A methionine lay at the heart of the site on this STAS domain-containing protein, part of a nonpolar patch bordered by polar and charged side chains.

Target sequence: MSTKTLTTAIEKIAPTAILKIDGPFNDFHAKELIAIIDDLLSQEFVHFIMNFKLCTEVNNYGVSVLISLIGSINSKSGKLIFTNVDQPLEKKLKMMGLAAYAEFYSEDKIALESLIEKH

Starting binder, a 72-residue helical minibinder: SEEEEKERERDREINLASRTVNKIFALDQRLQRIRAAGGGSGADQAEIAQILRDLAAYRDQLREIIAAEKAL

Predicted structure:
């Protein structure tokens, strides 16, 4: 059925990192982002944009990974922003109560502008 | 090793979050099914009320999981 493994491209615009999710966000490969974000948090990065434009699936395990990421980022007073989230996924994340901890924008440029204006 | 202990702690956190997420999702699906079937009986309304209470409690658990991430 699926022939694609999750890959994540990272664009660094300190203090913001953009993580572009490509493929299914549903297993151990998604969990690897926790270590990646912990490493970025240990450096100069505190704000994170997760771009879901090429994401093919987010299952409940993937949501659990997002919750862990929110915890790590918020512990450093950073911001997590989701972009290009389709309606079913956005509804699922909001139903879980995550809108209190993360913002939703249509695209990365708007998310980046929001971070600049809030300084 | 310290790296192995940190990975086990992360796994435990993910597993706790995953169990909570699964319960919330199942309750939401059940709520949607009751409402799609009409949801008008007194038994349906009592079940909806219990589901909404349980959802609130599990969302509070997610908040606690997120808040517990302070050890950096």
């Amino acid at each position: 059925m699926s022939t694609k493994t999750l890959t994540t491209a990272i664009e660094k615009i300190a203090p913001t990192a953009i993580l572009k999710i490509d493929g299914p966000f549903n297993d151990f490969h998604a969990k690897e982002l926790i270590a990646i974000i912990d490493d970025l948090l240990s450096q100069e990065f505190v704000h994170f944009i997760m771009n879901f434009k090429l994401c093919t699936e987010v299952n409940n395990y993937g949501v659990s990974v997002l919750i862990s990421l929110i915890g790590s980022i918020n512990s450093k007073s950073g911001k997590l922003i989701f972009t290009n989230v389709d309606q079913p996924l956005e509804k699922k994340l909001k139903m879980m109560g995550l809108a209190a901890y993360a913002e939703f924008y249509s695209e990365d440029k708007i998310a980046l502008e929001s971070l600049i204006e809030k300084h | 090793s310290e790296e192995e202990e940190k990975e086990r702690e992360r796994d435990r956190e993910i597993n706790l979050a995953s169990r909570t997420v699964n319960k919330i999702f199942a309750l939401d699906q059940r709520l949607q099914r009751i409402r799609a079937a009409g949801g008008g009986s007194g038994a349906d309304q009592a079940e909806i009320a219990q589901i909404l209470r349980d959802l609130a409690a599990y969302r509070d658990q997610l908040r606690e999981i997120i808040a517990a991430e302070k050890a950096l």

In the starting complex, the binder's V21, I24 and L62 gathered around that methionine, the target's M96. All structures and outcomes here were computed, and none was checked by experiment. Each variant was made from the best design up to that point, the parent sequence, and compared with it.

## Variant 1: F25→E

F25, in the binder's first helix, rested against the target's N60 and K92. With F25→E, predicted binding went up sharply, and this became the parent sequence.

The glutamate hydrogen-bonded to N60 and formed a salt bridge with K92, so it probably suited these polar partners better than an aromatic ring did. Farther away, the binder's E69 and A71 gained contacts with target serines.

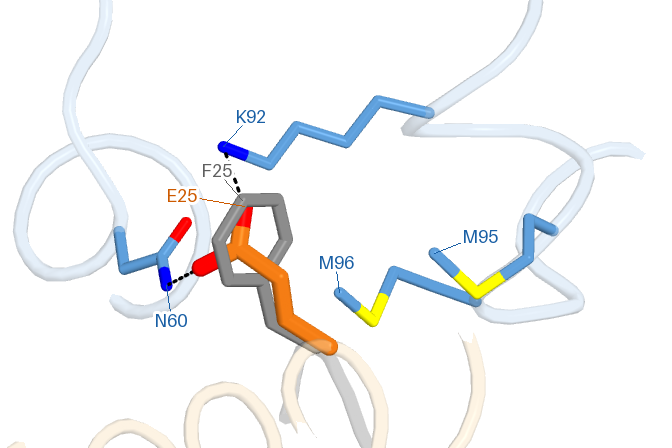
F25→E, with the old side chain in gray, the new one in orange, and target residues N60, K92, M95 and M96 in blue. The close-ups each come from a single predicted structure, whose polar contacts are dashed; the discussion ignores those that don't recur across predictions.

## Variant 2: D28→F

One turn along, the binder's D28 lay against the target's M95. The call for D28→F was that predicted binding fell steeply, so aspartate stayed.

The variant could not be placed reliably on the target. A ring beside methionine was chemically plausible, and there were no trustworthy contacts to explain the loss.

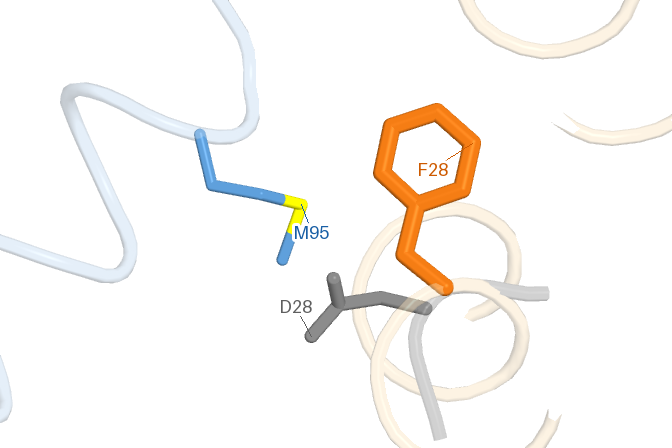
D28→F beside target M95, with the variant overlaid on the parent's pose.

## Variant 3: E69→L

E69, in the binder's second helix, hydrogen-bonded to the target's S68 and also touched G71. The E69→L variant's modelled binding was stronger than that of the parent sequence, which it replaced.

Leucine settled against the target's I67 and S68, and covering the nonpolar I67 probably outweighed the lost hydrogen bond. Elsewhere, binder I14 moved from target K31 and I34 to S64 and S68, binder K70 reached target G71, and binder E7 lost a salt bridge to K31.

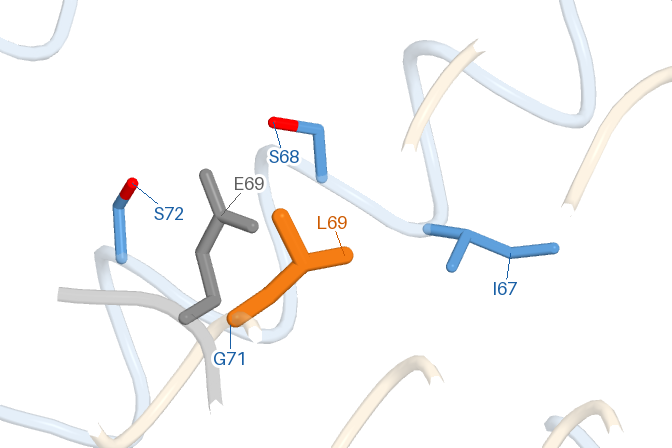
E69→L with target I67, S68, G71 and S72.

## Variant 4: K70→G

The neighbouring binder residue, K70, leaned on the target's G71 and N74. In summary, K70→G moved predicted binding in neither direction, and lysine was kept.

Glycine only grazed the target's G71, S72 and S75, suggesting that the lysine's packing had contributed little.

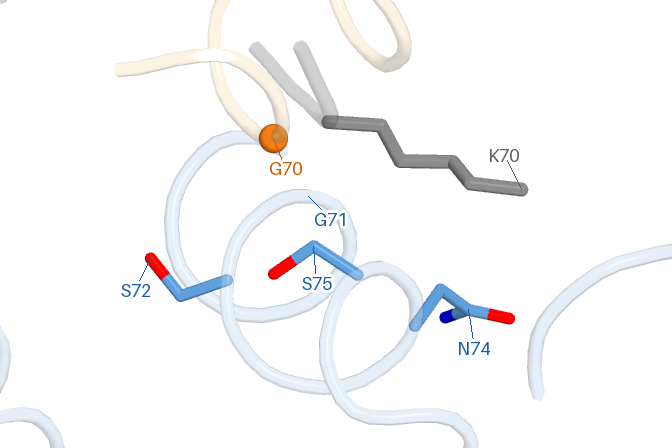
K70→G with target G71, S72, N74 and S75.

## Variant 5: L69→A

This mutation shortened the binder's L69, which sat against the target's I67 and S68. Carrying L69→A, the modelled complex appeared less stable than the parent's, and leucine stayed.

Alanine touched the target's G71 instead, probably being too short to cover I67. The binder's I14 and L62 also lost packing, and new hydrogen bonds from its R10 and E13 to target serines apparently did not compensate.

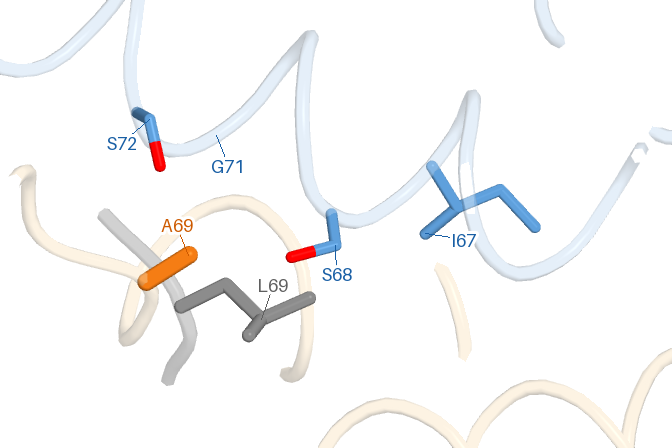
L69→A with target I67, S68, G71 and S72.

## Variant 6: R59→L

R59, in the binder's second helix, hydrogen-bonded to the backbone of target M95 and lay against M96. With R59→L, predicted binding stayed put, as did the parent sequence.

Leucine kept the M96 contact without the hydrogen bond. Either that bond was worth little, or nonpolar packing made up for it.

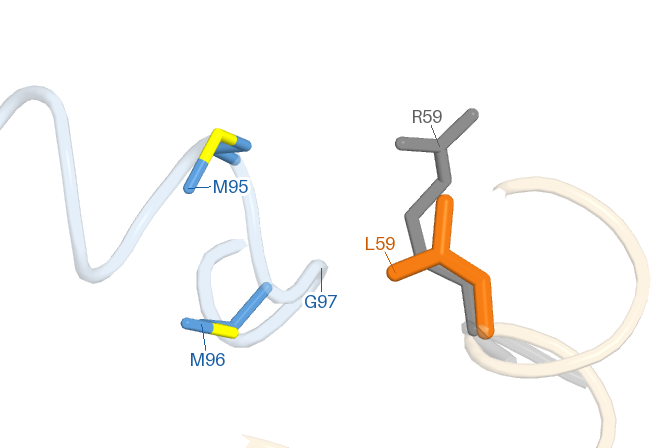
R59→L with target M95, M96 and G97.

## Variant 7: N15→Y

N15, in the binder's first helix, only brushed the target's Y61. The computed call for N15→Y was flat binding, and the mutation was not kept.

Tyrosine found no consistent target contact, and binder I14 lost its contact with Y61. Placing one aromatic residue near another was evidently not enough to make them stack.

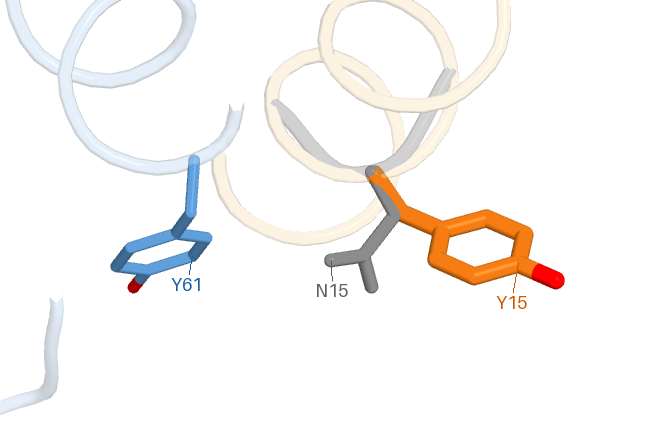
N15→Y with target Y61.

## Variant 8: N15→Q

Here the same asparagine, at the edge of target Y61, became a longer amide. The N15→Q variant's predicted binding was on par with that of the parent sequence, which was retained.

Glutamine also just skimmed Y61, so the extra reach seemed to add nothing.

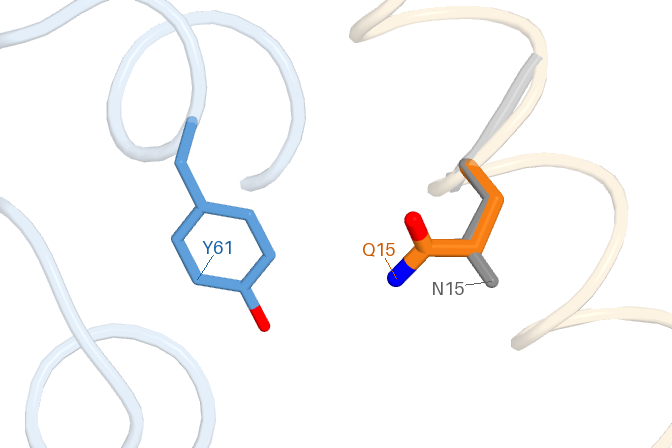
N15→Q with target Y61.

## Variant 9: E25→R

The binder's E25 held a hydrogen bond to target N60 and a salt bridge to K92. For E25→R, the direction of predicted binding was steeply downward, and glutamate stayed.

The binder adopted a different pose, with arginine making only glancing contact with the target's loop residue G97. Losing both polar interactions and bringing a positive charge toward K92 was the likely cause, consistent with glutamate's advantage over phenylalanine.

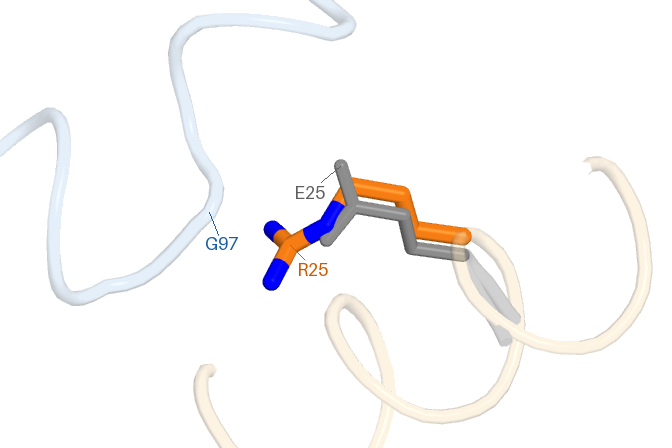
E25→R near target G97, with the parent binder overlaid on the new pose.

## Variant 10: R10→P/D11→L/L69→E

In the binder's first helix, R10 touched target I34 and formed a salt bridge with D38, while D11 paired with target K31. In its second, L69 covered target I67 and S68. Carrying R10→P/D11→L/L69→E, the computed complex appeared far less stable than the parent's, and the set was dropped.

Proline had no lasting target contact, L11 hardly reached K31, and E69 lay on target G71. Lost salt bridges, proline's tendency to disrupt helices and the loss of leucine's grip on I67 could all have contributed. Variant 3 had already favored leucine over glutamate at 69, but the other two mutations were never tested alone.

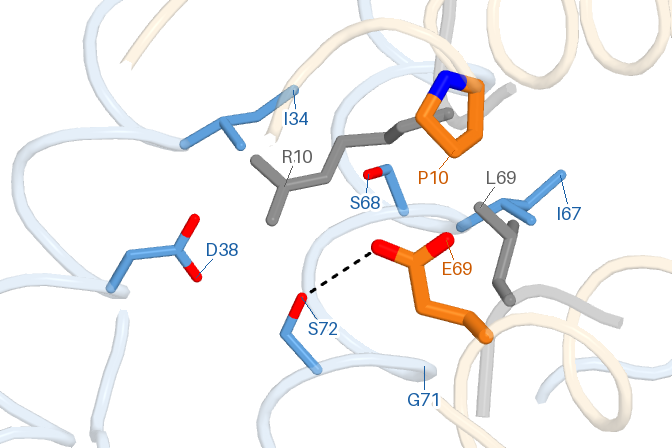
L69→E and R10→P with target I34, D38, I67, S68, G71 and S72.

## Variant 11: S18→N

S18, in the binder's first helix, made only faint contact with the target's N60, Y61 and S64. With S18→N, expected binding held level, so serine remained.

Asparagine hydrogen-bonded to the N60 backbone and packed against Y61, while binder I14 lost contact with S64. The cost of stripping water from the amide may have offset its new contacts.

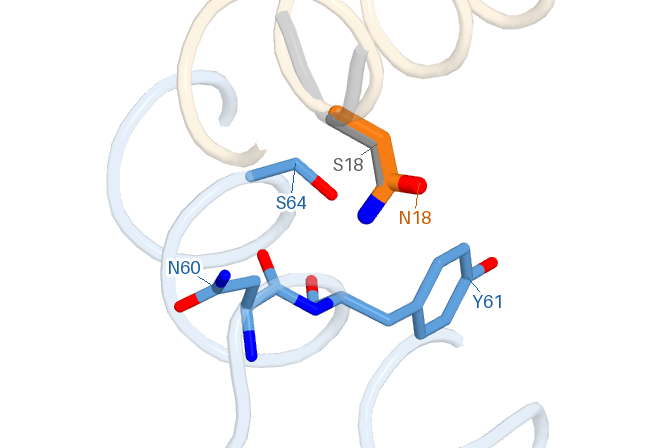
S18→N with target N60, Y61 and S64.

## Variant 12: N15→W

The binder's N15, lightly touching target Y61, was exchanged for the largest aromatic residue. The call for N15→W was no real change in predicted binding, and the parent sequence stood.

Like tyrosine, tryptophan never settled on the target, suggesting that this position lay outside the working interface.

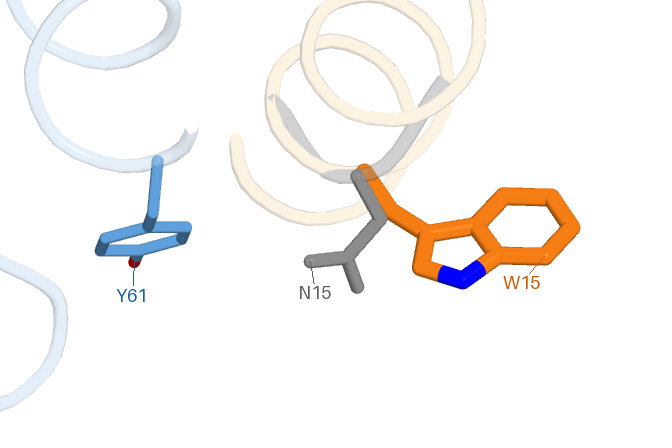
N15→W with target Y61.

## Variant 13: L69→Q

This put a neutral polar side chain where the binder's L69 met target I67 and S68. The L69→Q variant's modelled binding was weaker than that of the parent sequence, so leucine was kept.

Glutamine lay against target G71 and hydrogen-bonded to the side chain and backbone of S72, and several other contacts shifted. Like alanine and glutamate, it missed I67, which probably mattered more than the added hydrogen bonds.

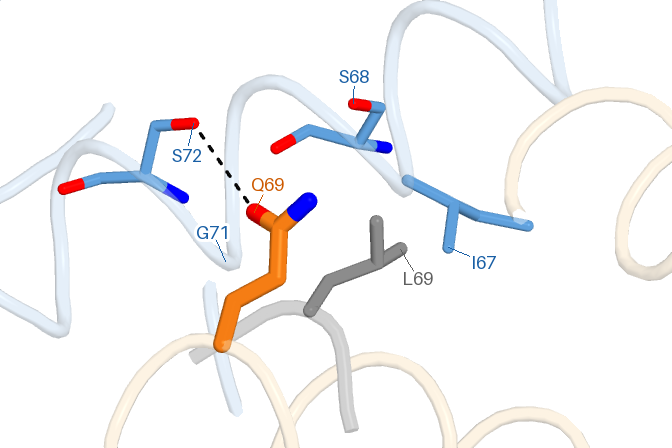
L69→Q with target I67, S68, G71 and S72.

## Variant 14: K70→M

The binder's K70, lying along target G71 and N74, was swapped for an uncharged chain of similar length. In short, K70→M shifted predicted binding neither way and was not carried forward.

Methionine kept those contacts and added target S75, while binder I14 lost target S64. The charge at 70 seemed dispensable.

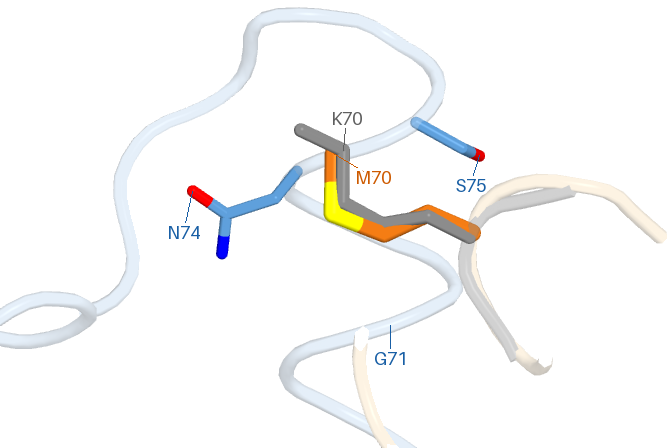
K70→M with target G71, N74 and S75.

## Variant 15: E13→L/S18→L/I24→M

In the binder's first helix, E13 had no regular target partner, S18 grazed target N60, Y61 and S64, and I24 sat on target M95 and M96. Carrying E13→L/S18→L/I24→M, the modelled complex appeared more stable, and this became the parent sequence.

L18 packed against N60 and Y61, M24 kept both methionine contacts, and L13 still had no steady partner. The binder's I14, A17 and L62 lost contact with target Y61, S64 and M96, respectively. Fuller nonpolar packing at 18 was a plausible reason for the gain, but no variant separated the three mutations.

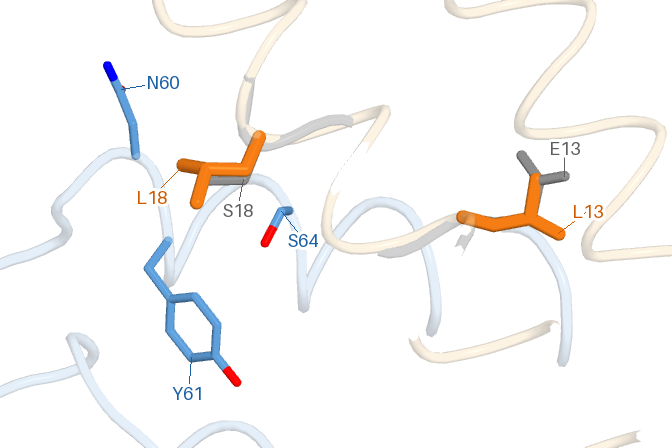
S18→L and E13→L with target N60, Y61 and S64.

## Variant 16: K70→M

In the new parent sequence, K70 touched the target's G71, N74 and S75. With K70→M on this background, predicted binding again stayed put, and lysine remained.

Methionine met the same residues, which fitted a position with little side-chain preference.

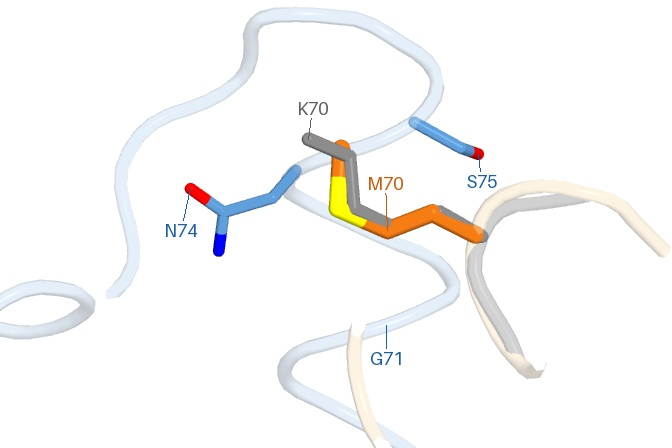
K70→M with target G71, N74 and S75.

## The best design and what the predictions favored

The best design was variant 15, carrying E13→L/S18→L/I24→M/F25→E/E69→L relative to the start. Its interface was confidently modelled, and its predicted binding was far stronger than the starting binder's.

Final sequence: SEEEEKERERDRLINLALRTVNKMEALDQRLQRIRAAGGGSGADQAEIAQILRDLAAYRDQLREIIAALKAL

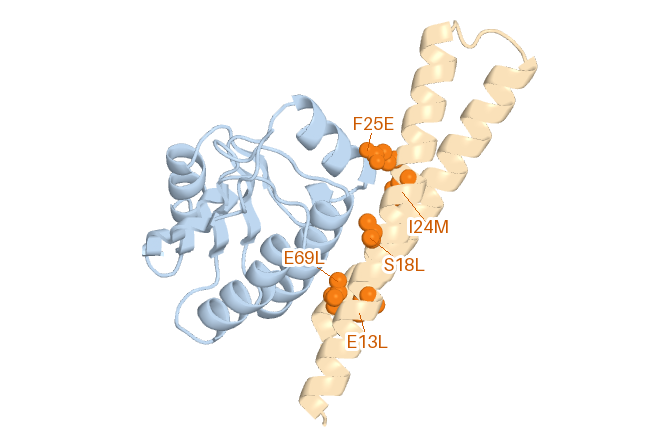
The whole final complex, with the target in pale blue, the binder in pale orange, and side chains that differ from the start as orange spheres.

The predictions favored a nonpolar core with matched charges at its edges. The clearest preferences were glutamate at binder position 25, facing target N60 and K92, and leucine at 69, against target I67. The binder's V21 and M24 covered the target's methionine patch, its A17, L62 and I66 surrounded I67, and its L18 met Y61. L13, L18 and M24 were supported only as a set.

The predictions also favored keeping the binder's D28 and, less certainly, its R10 and D11 opposite target D38 and K31. Binder positions 15, 59 and 70 tolerated the substitutions tried without gaining from them. For predicted binding, the things to avoid were arginine or phenylalanine at 25, phenylalanine at 28, a small or polar residue at 69, and probably proline within the first helix.